The target is the flagellar protein FliT from Clostridia, or possibly one domain of it.

Target sequence: MANRPALFREMLETTRKILAIVQGIPSPEPGNTEEYEAGLRALADLLASREKVAKALDGLGPAVAPREREEIRSLLGQIRKLDVQIADALEAHQKDLAGLLRQVREGKKALTYLRVPGPGTGVVFDYKK

Starting antibody Fv, numbered sequentially along each chain: VH: QVQLQQSGADLVRPGASVKLSCTASGFPIEGAFIHWVKQRPEQGLEWIGRIFKFHNDAKYAPKFQDKATLTADTSSNTAYLQLSSLTSEDTAVYYCGRRPKKKSWGQGTTLTVSS VL: DIVMTQSQKLMSTSVGDRVSITCKASQIVGDYIAWYQQKPGQSPKPLIYLYSNLHTGVPDRFTGSGSGTDFTLTINNVQSDDLADYFCLQKFEGDRTFGAGTKLELK

The two are predicted to dock like this:
Amino acid sequence: MANRPALFREMLETTRKILAIVQGIPSPEPGNTEEYEAGLRALADLLASREKVAKALDGLGPAVAPREREEIRSLLGQIRKLDVQIADALEAHQKDLAGLLRQVREGKKALTYLRVPGPGTGVVFDYKK
Amino acid sequence: QVQLQQSGADLVRPGASVKLSCTASGFPIEGAFIHWVKQRPEQGLEWIGRIFKFHNDAKYAPKFQDKATLTADTSSNTAYLQLSSLTSEDTAVYYCGRRPKKKSWGQGTTLTVSS
Amino acid sequence: DIVMTQSQKLMSTSVGDRVSITCKASQIVGDYIAWYQQKPGQSPKPLIYLYSNLHTGVPDRFTGSGSGTDFTLTINNVQSDDLADYFCLQKFEGDRTFGAGTKLELK
Repeated sequence: MANRPALFREMLETTRKILAIVQGIPSPEPGNTEEYEAGLRALADLLASREKVAKALDGLGPAVAPREREEIRSLLGQIRKLDVQIADALEAHQKDLAGLLRQVREGKKALTYLRVPGPGTGVVFDYKK
Repeated sequence: QVQLQQSGADLVRPGASVKLSCTASGFPIEGAFIHWVKQRPEQGLEWIGRIFKFHNDAKYAPKFQDKATLTADTSSNTAYLQLSSLTSEDTAVYYCGRRPKKKSWGQGTTLTVSS
Repeated sequence: DIVMTQSQKLMSTSVGDRVSITCKASQIVGDYIAWYQQKPGQSPKPLIYLYSNLHTGVPDRFTGSGSGTDFTLTINNVQSDDLADYFCLQKFEGDRTFGAGTKLELK
């Protein structure tokens, strides 16, 4: 049975992997979206895993043992720092995608429409040309 | 500034195997798509394959399917290219790289296979 | 296997000239051609993707054209900084292959 500090350590590790994936996703290119799609699938899986940890923490209730508080505060601080980096990287991806959509509207490229996920949202992917 | 540092030049005998390394700095290799390319003098560039460590997914050009093995180690932040049954045809410079951004390739590793 | 042929191994030019580097595929590859530049002692640098689109930071004197099996990289107003090897790459479904390269040098 997982305890509260162990679940927060798992959340931290999952969040580190989310950042690694978001930092590793290449900009989509018309006619070559395979790596972008693989990165988004990995991100969706990690977000789902993080949600499962969040549900398990909710199941333990709100009370935190006094001796656990310092470790949990440290873990939360680390997670928050990573979430800032994740948000920044996701915003950069949105800018790249917007630029690519503008090029498609100018009739220069064939492109599948993509929705960039935000923190705590699901992934939407559309394969239409 | 180089974000991918490759291992130094190597001299090996025919029939041996070699493992070339590519260490990332400034980003975690687990989430990256690392490509490998071979360049022989006067022969141009050949795409070997790429690895996505998070899925443990490696893809290879057909010519390299039985020659090359791509791996990566998250703890050392390093990708590897293993080449087997070496011949003089494997003498080349090998590059690792990410999808196209400025300074997205390592400096190359010269491999010499000599009898 | 798709073979990419760059028929000119070496091209001599002068600063200010217009140079066209050709690349021919052994079968139809559609629009899935990229061009790379490699200067001596450096790793390859991407120039063009999807046969005609410039990567970020590439000067607009570079242009890509072609279709099907015949593709061309054109450099207008050649600068000394453009002296390099130039490679085409097909990214059509299946394997990816490079051309053998074209070296651009000054007369």

All the structures and effects described here are model predictions, and none has been checked by experiment.

## Round 1: Heavy-chain 31

Mutating heavy-chain glycine 31 to phenylalanine, in CDR-H1, is predicted to diminish binding. The glycine only grazes the target, whereas the ring packs against its Lys17, Ala20 and Ile21. But the antibody shifts, and heavy-chain Phe54 loses the target's Ile21 while light-chain Tyr49 loses its Glu29. The new packing may cost more than it brings, and the starting design remains the template.

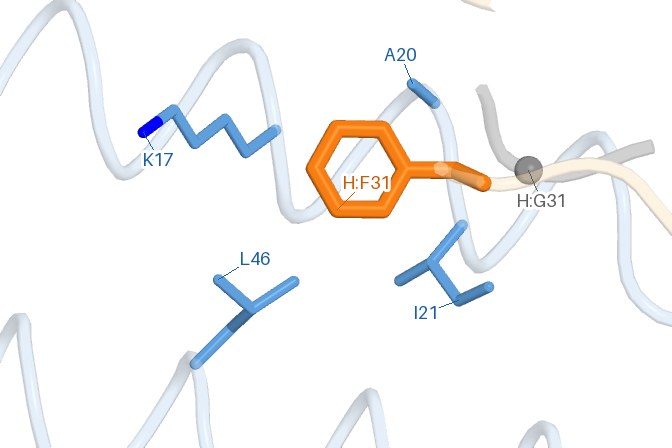
Heavy-chain glycine 31 (gray) to phenylalanine (orange), with target Lys17, Ala20, Ile21 and Leu46 in blue. These views use one predicted model apiece and draw its polar contacts as dashes; the text counts only contacts that most of the models share.

## Round 2: Heavy-chain 100

Changing heavy-chain proline 100 to alanine, in CDR-H3, is predicted to boost binding. The proline barely reaches the target's Glu29; the alanine rests against its Gly24. In the shifted pose, heavy-chain Lys101 packs on target His93 and pairs with Asp96, though light-chain Tyr49 leaves Glu29. Removing proline's rigid ring may let the loop settle more comfortably. This becomes the template.

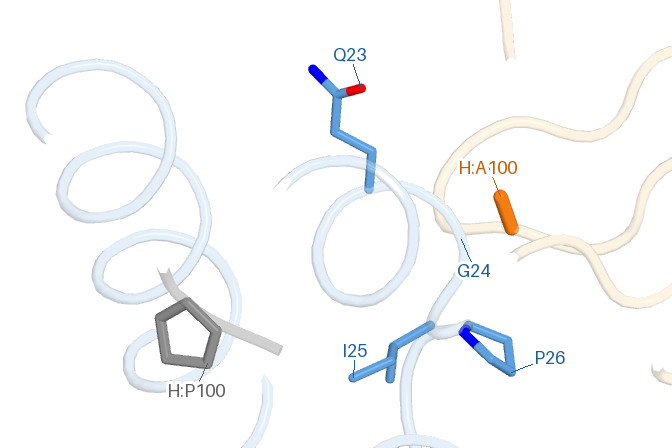
Heavy-chain proline 100 to alanine beside target Gln23, Gly24, Ile25 and Pro26, with the old binder overlaid on the new pose.

## Round 3: Light-chain 93

Light-chain glutamate 93 to serine, in CDR-L3, is predicted to be harmless. The pose moves, but neither side chain holds a steady contact with the target, which may be why the charge matters little. The template keeps its glutamate.

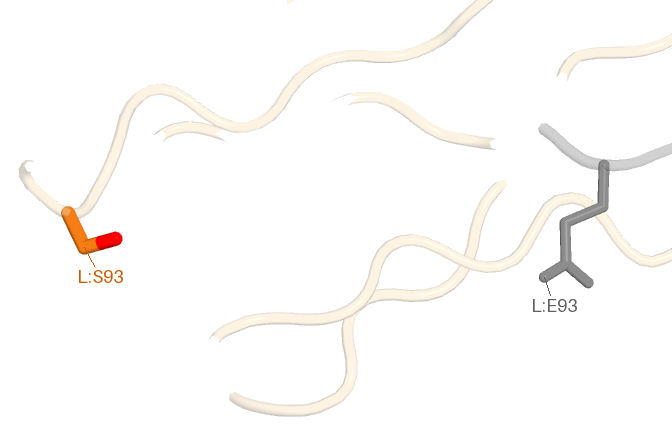
Light-chain glutamate 93 to serine, old binder overlaid on the new pose, with no target residue near enough to draw.

## Round 4: Heavy-chain 33, 59 and 99

Together, heavy-chain phenylalanine 33 to lysine, lysine 59 to arginine and arginine 99 to tyrosine are predicted to be very harmful. In the template, Phe33 in CDR-H1 lies against the target's Gly24, Pro26, Glu35 and Ala38. Lys59 in CDR-H2 forms a salt bridge with target Glu34, and Arg99 in CDR-H3 bridges to Glu29 and Glu35. The mutant cannot be placed reliably, so its contacts are unknown and no single mutation can be blamed. The set is dropped.

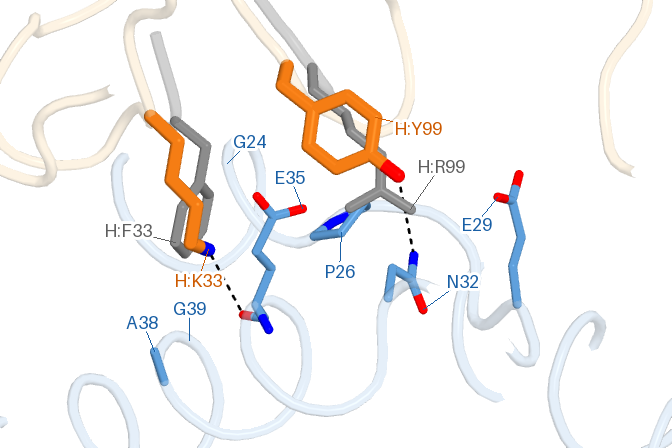
Heavy-chain phenylalanine 33 to lysine and arginine 99 to tyrosine, with target Gly24, Pro26, Glu29, Glu35 and Ala38.

## Round 5: Heavy-chain 98, 99 and 101

Heavy-chain arginine 98 to tyrosine, arginine 99 to isoleucine and lysine 101 to arginine, all in CDR-H3, leave predicted binding about the same. Tyr98 preserves the hydrogen bond to the target's Gln23 backbone and adds packing on Gly24. Arg101 keeps the salt bridge to target Asp96 and also reaches Ala92. Ile99 gives up the bridges to target Glu29 and Glu35, and heavy-chain His35 loses its hydrogen bond to Glu35. Gains and losses may cancel, and the template stands.

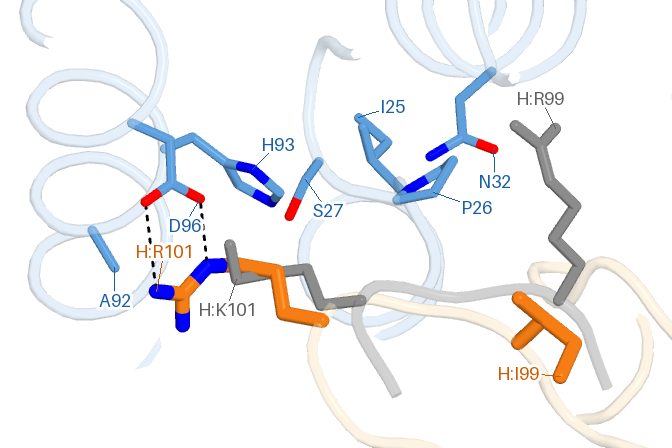
Heavy-chain lysine 101 to arginine and arginine 99 to isoleucine, with target Pro26, Ala92, His93 and Asp96.

## Round 6: Light-chain 92

Swapping light-chain phenylalanine 92 to tyrosine, in CDR-L3, is predicted to be neutral. Neither ring engages the target steadily. As the pose shifts, heavy-chain Arg99 loses its salt bridge to target Glu29, suggesting that this pairing is dispensable. The mutation is not kept.

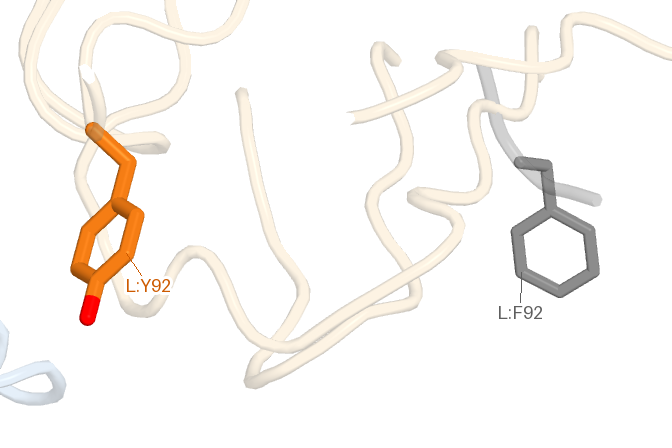
Light-chain phenylalanine 92 to tyrosine, old binder overlaid on the new pose, with no target residue in range.

## Round 7: Heavy-chain 54 and 101, light-chain 32

Combining heavy-chain phenylalanine 54 to aspartate, heavy-chain lysine 101 to arginine and light-chain tyrosine 32 to histidine is predicted to diminish binding. Phe54 in CDR-H2 covers the target's Ile21, Ala42 and Leu46, and the aspartate abandons them. Arg101 retains its bridge to target Asp96, while His32 in CDR-L1 gains contact with target Gly31 and Arg115. The aspartate is the likeliest cause, since a small charged group suits a hydrophobic patch poorly, but it is not tested alone. The template is unchanged.

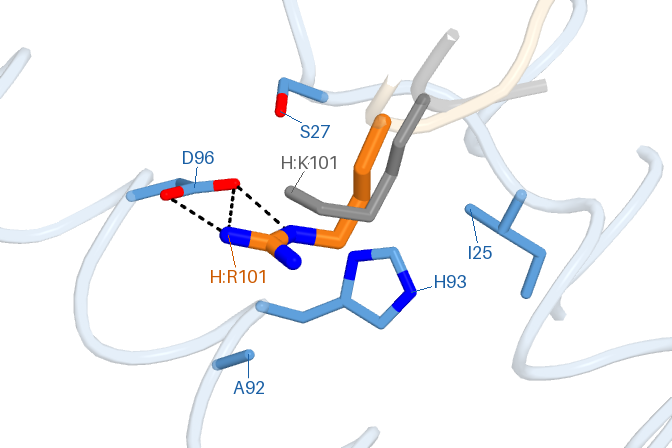
Heavy-chain lysine 101 to arginine, with target Ile25, Ser27, Ala92, His93 and Asp96.

## Round 8: Heavy-chain 52 and 59, light-chain 50

With heavy-chain phenylalanine 52 to leucine, heavy-chain lysine 59 to asparagine and light-chain leucine 50 to phenylalanine, binding is predicted to diminish sharply. In CDR-H2, Leu52 only brushes the target's Ile21, Ala38 and Ala42, where the ring packed well, and neutral Asn59 cannot replace the salt bridge to Glu34.

The pose shifts, bringing light-chain Phe50 in CDR-L2 onto target Phe8, Met11, Ala54 and Leu76, while heavy-chain Arg98 loses its bond to Gln23. The new hydrophobic contact apparently cannot make up for the losses, and all three mutations are discarded.

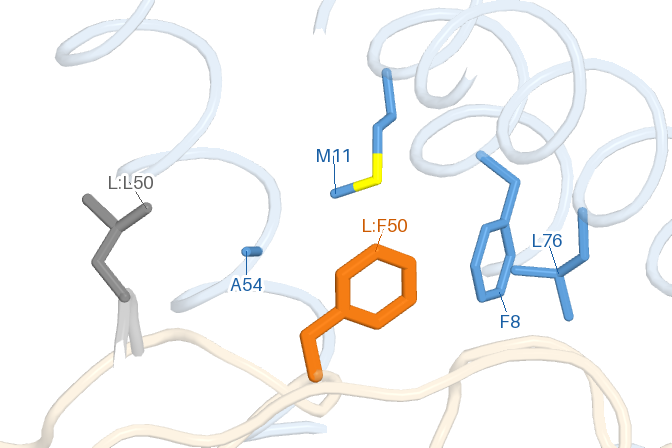
Light-chain leucine 50 to phenylalanine with target Phe8, Met11, Ala54 and Leu76, old binder overlaid on the new pose.

## Round 9: Heavy-chain 52, light-chain 32 and 92

Heavy-chain phenylalanine 52 to glutamate, light-chain tyrosine 32 to serine and light-chain phenylalanine 92 to tyrosine are jointly predicted to be very harmful. Heavy-chain Glu52 loses the packing on target Ile21, Ala38 and Ala42. Light-chain Ser32 gains a hydrogen bond to the target's Pro30 backbone, and Tyr92, neutral by itself earlier, skims Gly31. Suspicion falls on losing the Phe52 ring, a change shared with round 8, though neither round isolates it. Nothing is carried forward.

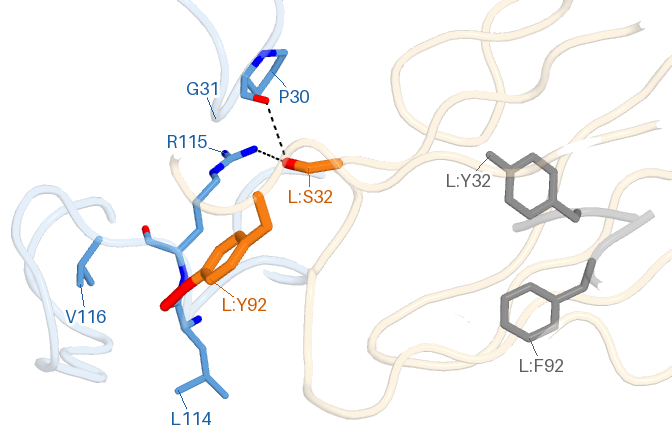
Light-chain tyrosine 32 to serine and phenylalanine 92 to tyrosine near target Pro30, Gly31 and Arg115, old binder overlaid on the new pose.

## Round 10: Light-chain 50

Light-chain leucine 50 to arginine makes little predicted difference. The leucine has no stable partner here. The arginine hydrogen-bonds to target Gln103 but also approaches the positive Lys109, so attraction and repulsion may offset each other. Heavy-chain Arg99 again lets go of target Glu29. The template keeps leucine.

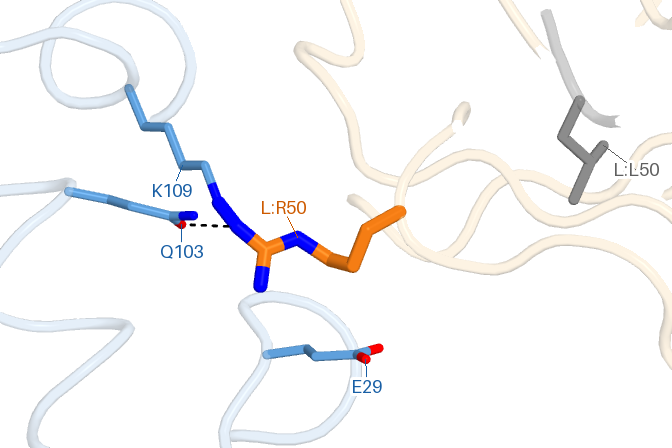
Light-chain leucine 50 to arginine with target Glu29, Gln103 and Lys109, old binder overlaid on the new pose.

## Round 11: Heavy-chain 98

Mutating heavy-chain arginine 98 to leucine is predicted to be harmful. Leucine's side chain cannot donate a hydrogen bond, and the link to the target's Gln23 backbone disappears, although heavy-chain Phe27 and Glu30 pick up some packing. Tyrosine kept that link in round 5, so a donor with enough reach may matter more than a positive charge. Arg98 stays.

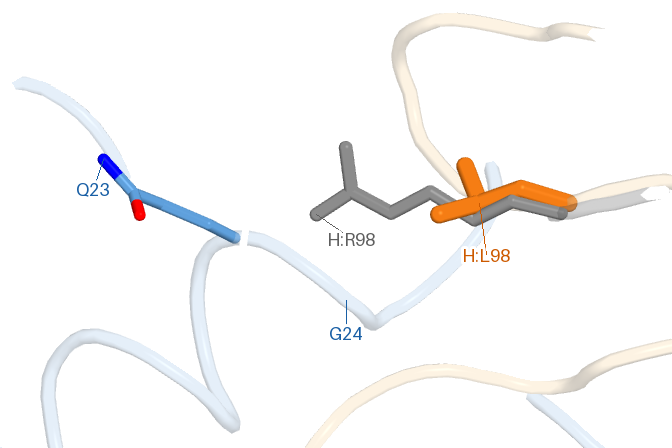
Heavy-chain arginine 98 to leucine beside target Gln23 and Gly24.

## Round 12: Light-chain 32

Changing light-chain tyrosine 32 to phenylalanine is predicted to be harmless. The tyrosine has no lasting contact in this template, while the phenylalanine meets target Pro30 in a shifted pose. That added packing seems to count for little, and the mutation is not adopted.

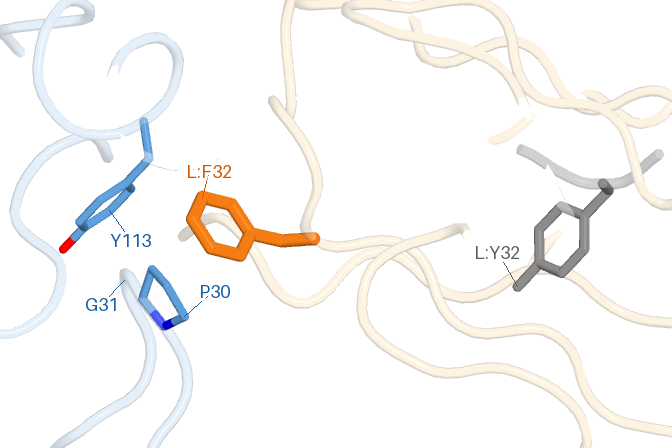
Light-chain tyrosine 32 to phenylalanine with target Pro30, Gly31 and Tyr113, old binder overlaid on the new pose.

## Round 13: Light-chain 32

Light-chain tyrosine 32 to aspartate leaves predicted binding essentially unchanged. The aspartate only grazes target Gly31. A position that accepts either a ring or a small acid probably contributes little, which strengthens the case against the heavy-chain mutations in rounds 7 and 9. The template stays as it is.

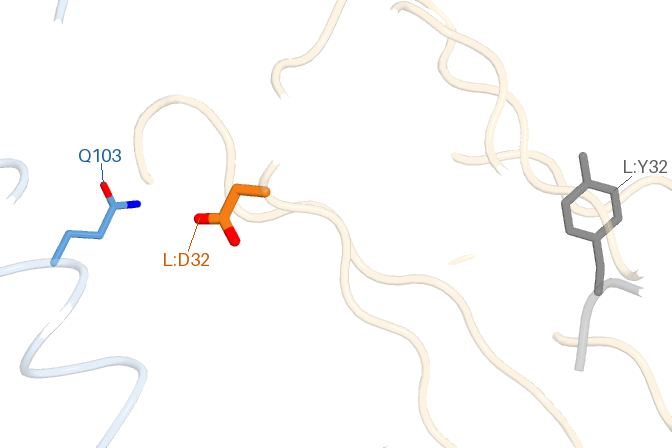
Light-chain tyrosine 32 to aspartate with target Gln103, old binder overlaid on the new pose.

## Round 14: Heavy-chain 31 and 54, light-chain 92

Together, heavy-chain glycine 31 to phenylalanine, heavy-chain phenylalanine 54 to tyrosine and light-chain phenylalanine 92 to isoleucine are predicted to boost binding. Heavy-chain Phe31 packs on target Lys17, Ala20 and Ile21. Tyr54 gives up Ile21 but stays on Ala42 and Leu46, and adds a hydrogen bond to target Asp45. Light-chain Ile92 scarcely contacts the target, though neighboring Glu93 gains a backbone hydrogen bond with target Gly31.

Phe31 makes the same contacts as in round 1, where it was predicted to be harmful, so context appears to matter. Perhaps the hydroxyl of Tyr54 compensates for ceding Ile21, but the template also now carries Ala100, and the credit cannot be divided. All three mutations enter the template.

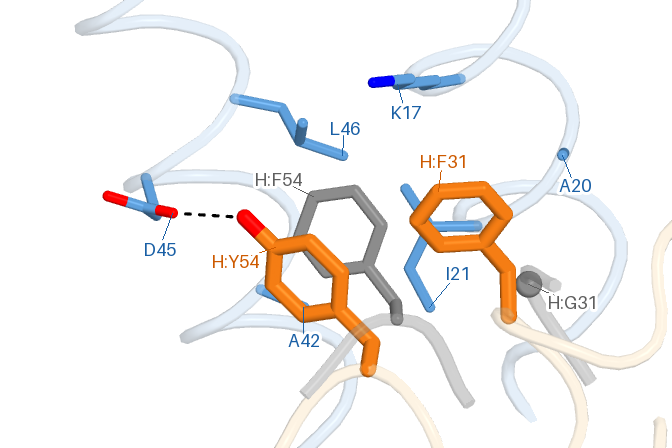
Heavy-chain phenylalanine 54 to tyrosine and glycine 31 to phenylalanine, with target Lys17, Ala20, Ile21, Ala42, Asp45 and Leu46.

## Round 15: Heavy-chain 33 and 99, light-chain 50

The combination of heavy-chain phenylalanine 33 to leucine, heavy-chain arginine 99 to lysine and light-chain leucine 50 to valine is predicted to diminish binding severely. Heavy-chain Leu33 keeps target Glu35 but loses Pro26, Ala38 and Gly39. Lys99 leaves target Pro26 and Glu35 to pair with Glu29, while light-chain Val50 holds the contact that leucine now makes with Pro30. Hydrogen bonds to target Gln23, Gly31 and Asp45 also vanish.

Since replacing Arg99 was tolerated in round 5, the loss of the broad Phe33 ring is the stronger suspect, though unproven. The template is retained.

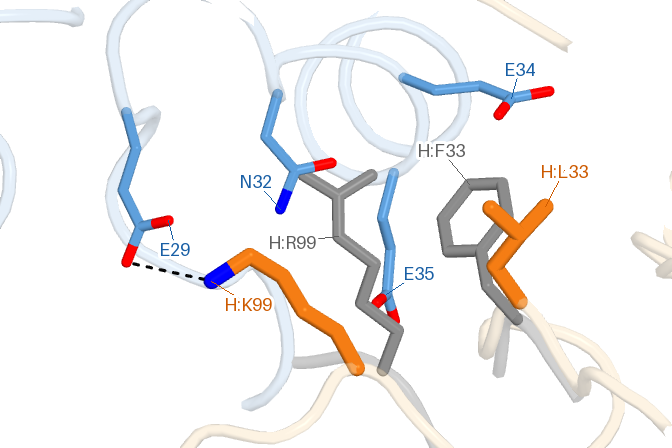
Heavy-chain arginine 99 to lysine and phenylalanine 33 to leucine with target Glu29, Asn32, Glu34 and Glu35, old binder overlaid on the new pose.

## Round 16: Light-chain 31

Mutating light-chain aspartate 31 to lysine, in CDR-L1, is predicted to be neutral. Neither residue contacts the target consistently, so the reversed charge presumably has little to act on. The aspartate remains.

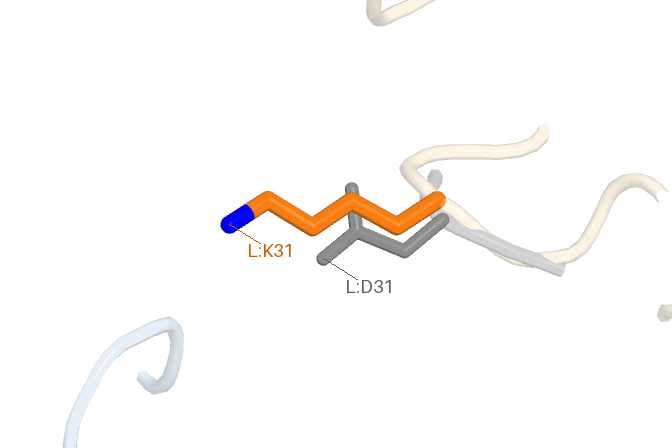
Light-chain aspartate 31 to lysine, old binder overlaid on the new pose, with no target residue close enough to show.

## Round 17: Heavy-chain 101

Heavy-chain lysine 101 to tryptophan is predicted to be harmful. The lysine lies on target His93 and forms a salt bridge with Asp96; the tryptophan instead packs against Gln23 and hydrogen-bonds to its backbone. The bonds to target Asp45 and Gly31 are lost too. Arginine preserved the salt bridge in earlier rounds, so this site seems to prefer a long, positive side chain. Lys101 stays.

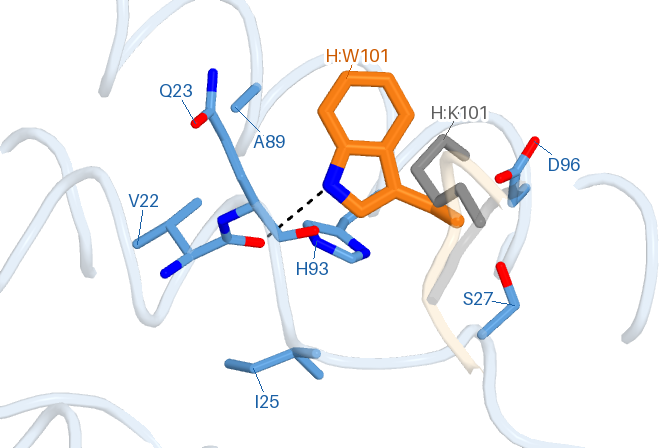
Heavy-chain lysine 101 to tryptophan, with target Gln23, Ile25, Ser27, His93 and Asp96.

## What the predictions favor

The best design is the template from round 14, which is predicted to bind better than the start and has a confidently modelled interface. It carries heavy-chain Phe31, Tyr54 and Ala100 and light-chain Ile92.

Final sequence: VH: QVQLQQSGADLVRPGASVKLSCTASGFPIEFAFIHWVKQRPEQGLEWIGRIFKYHNDAKYAPKFQDKATLTADTSSNTAYLQLSSLTSEDTAVYYCGRRAKKKSWGQGTTLTVSS VL: DIVMTQSQKLMSTSVGDRVSITCKASQIVGDYIAWYQQKPGQSPKPLIYLYSNLHTGVPDRFTGSGSGTDFTLTINNVQSDDLADYFCLQKIEGDRTFGAGTKLELK

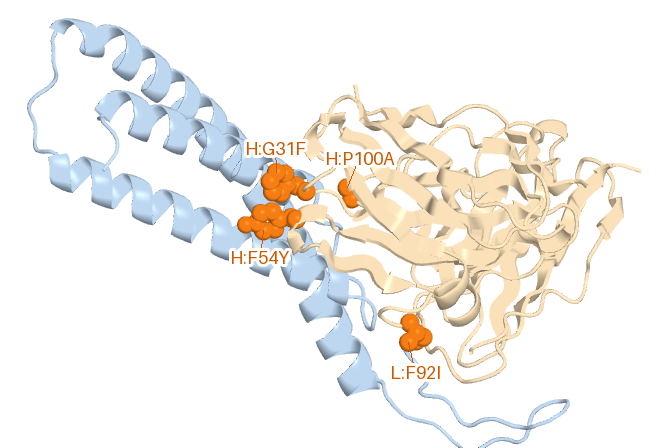
The final complex, with the target in pale blue, the binder in pale orange and the side chains that differ from the start as orange spheres.

The predictions favor an interface carried by the heavy chain, with aromatic rings spread over the target's helices. Phe33 covers target Pro26, Glu35, Ala38 and Gly39, and Phe52 covers Ile21 and Ala42. Tyr54 combines packing on target Ala42 and Leu46 with a hydrogen bond to Asp45. Phe31 adds cover around target Ala20, but is favored only in combination with the other retained mutations.

Around these rings, the modelled target wants positive partners for its acids: heavy-chain Arg50 and Lys59 for Glu34, heavy-chain Arg50 and Arg99 and light-chain Arg96 for Glu35, and heavy-chain Lys101 for Asp96. In CDR-H3, the predictions also favor a long hydrogen-bond donor at 98 for the target's Gln23 backbone, and alanine over proline at 100.

The changes to avoid are leucine at heavy-chain 98, tryptophan at 101 and, on the evidence of combined mutations only, smaller or charged replacements for the rings at 33, 52 and 54. Light-chain positions 31, 32, 50, 92 and 93 tolerate the single mutations tried, but none of those brings a predicted gain.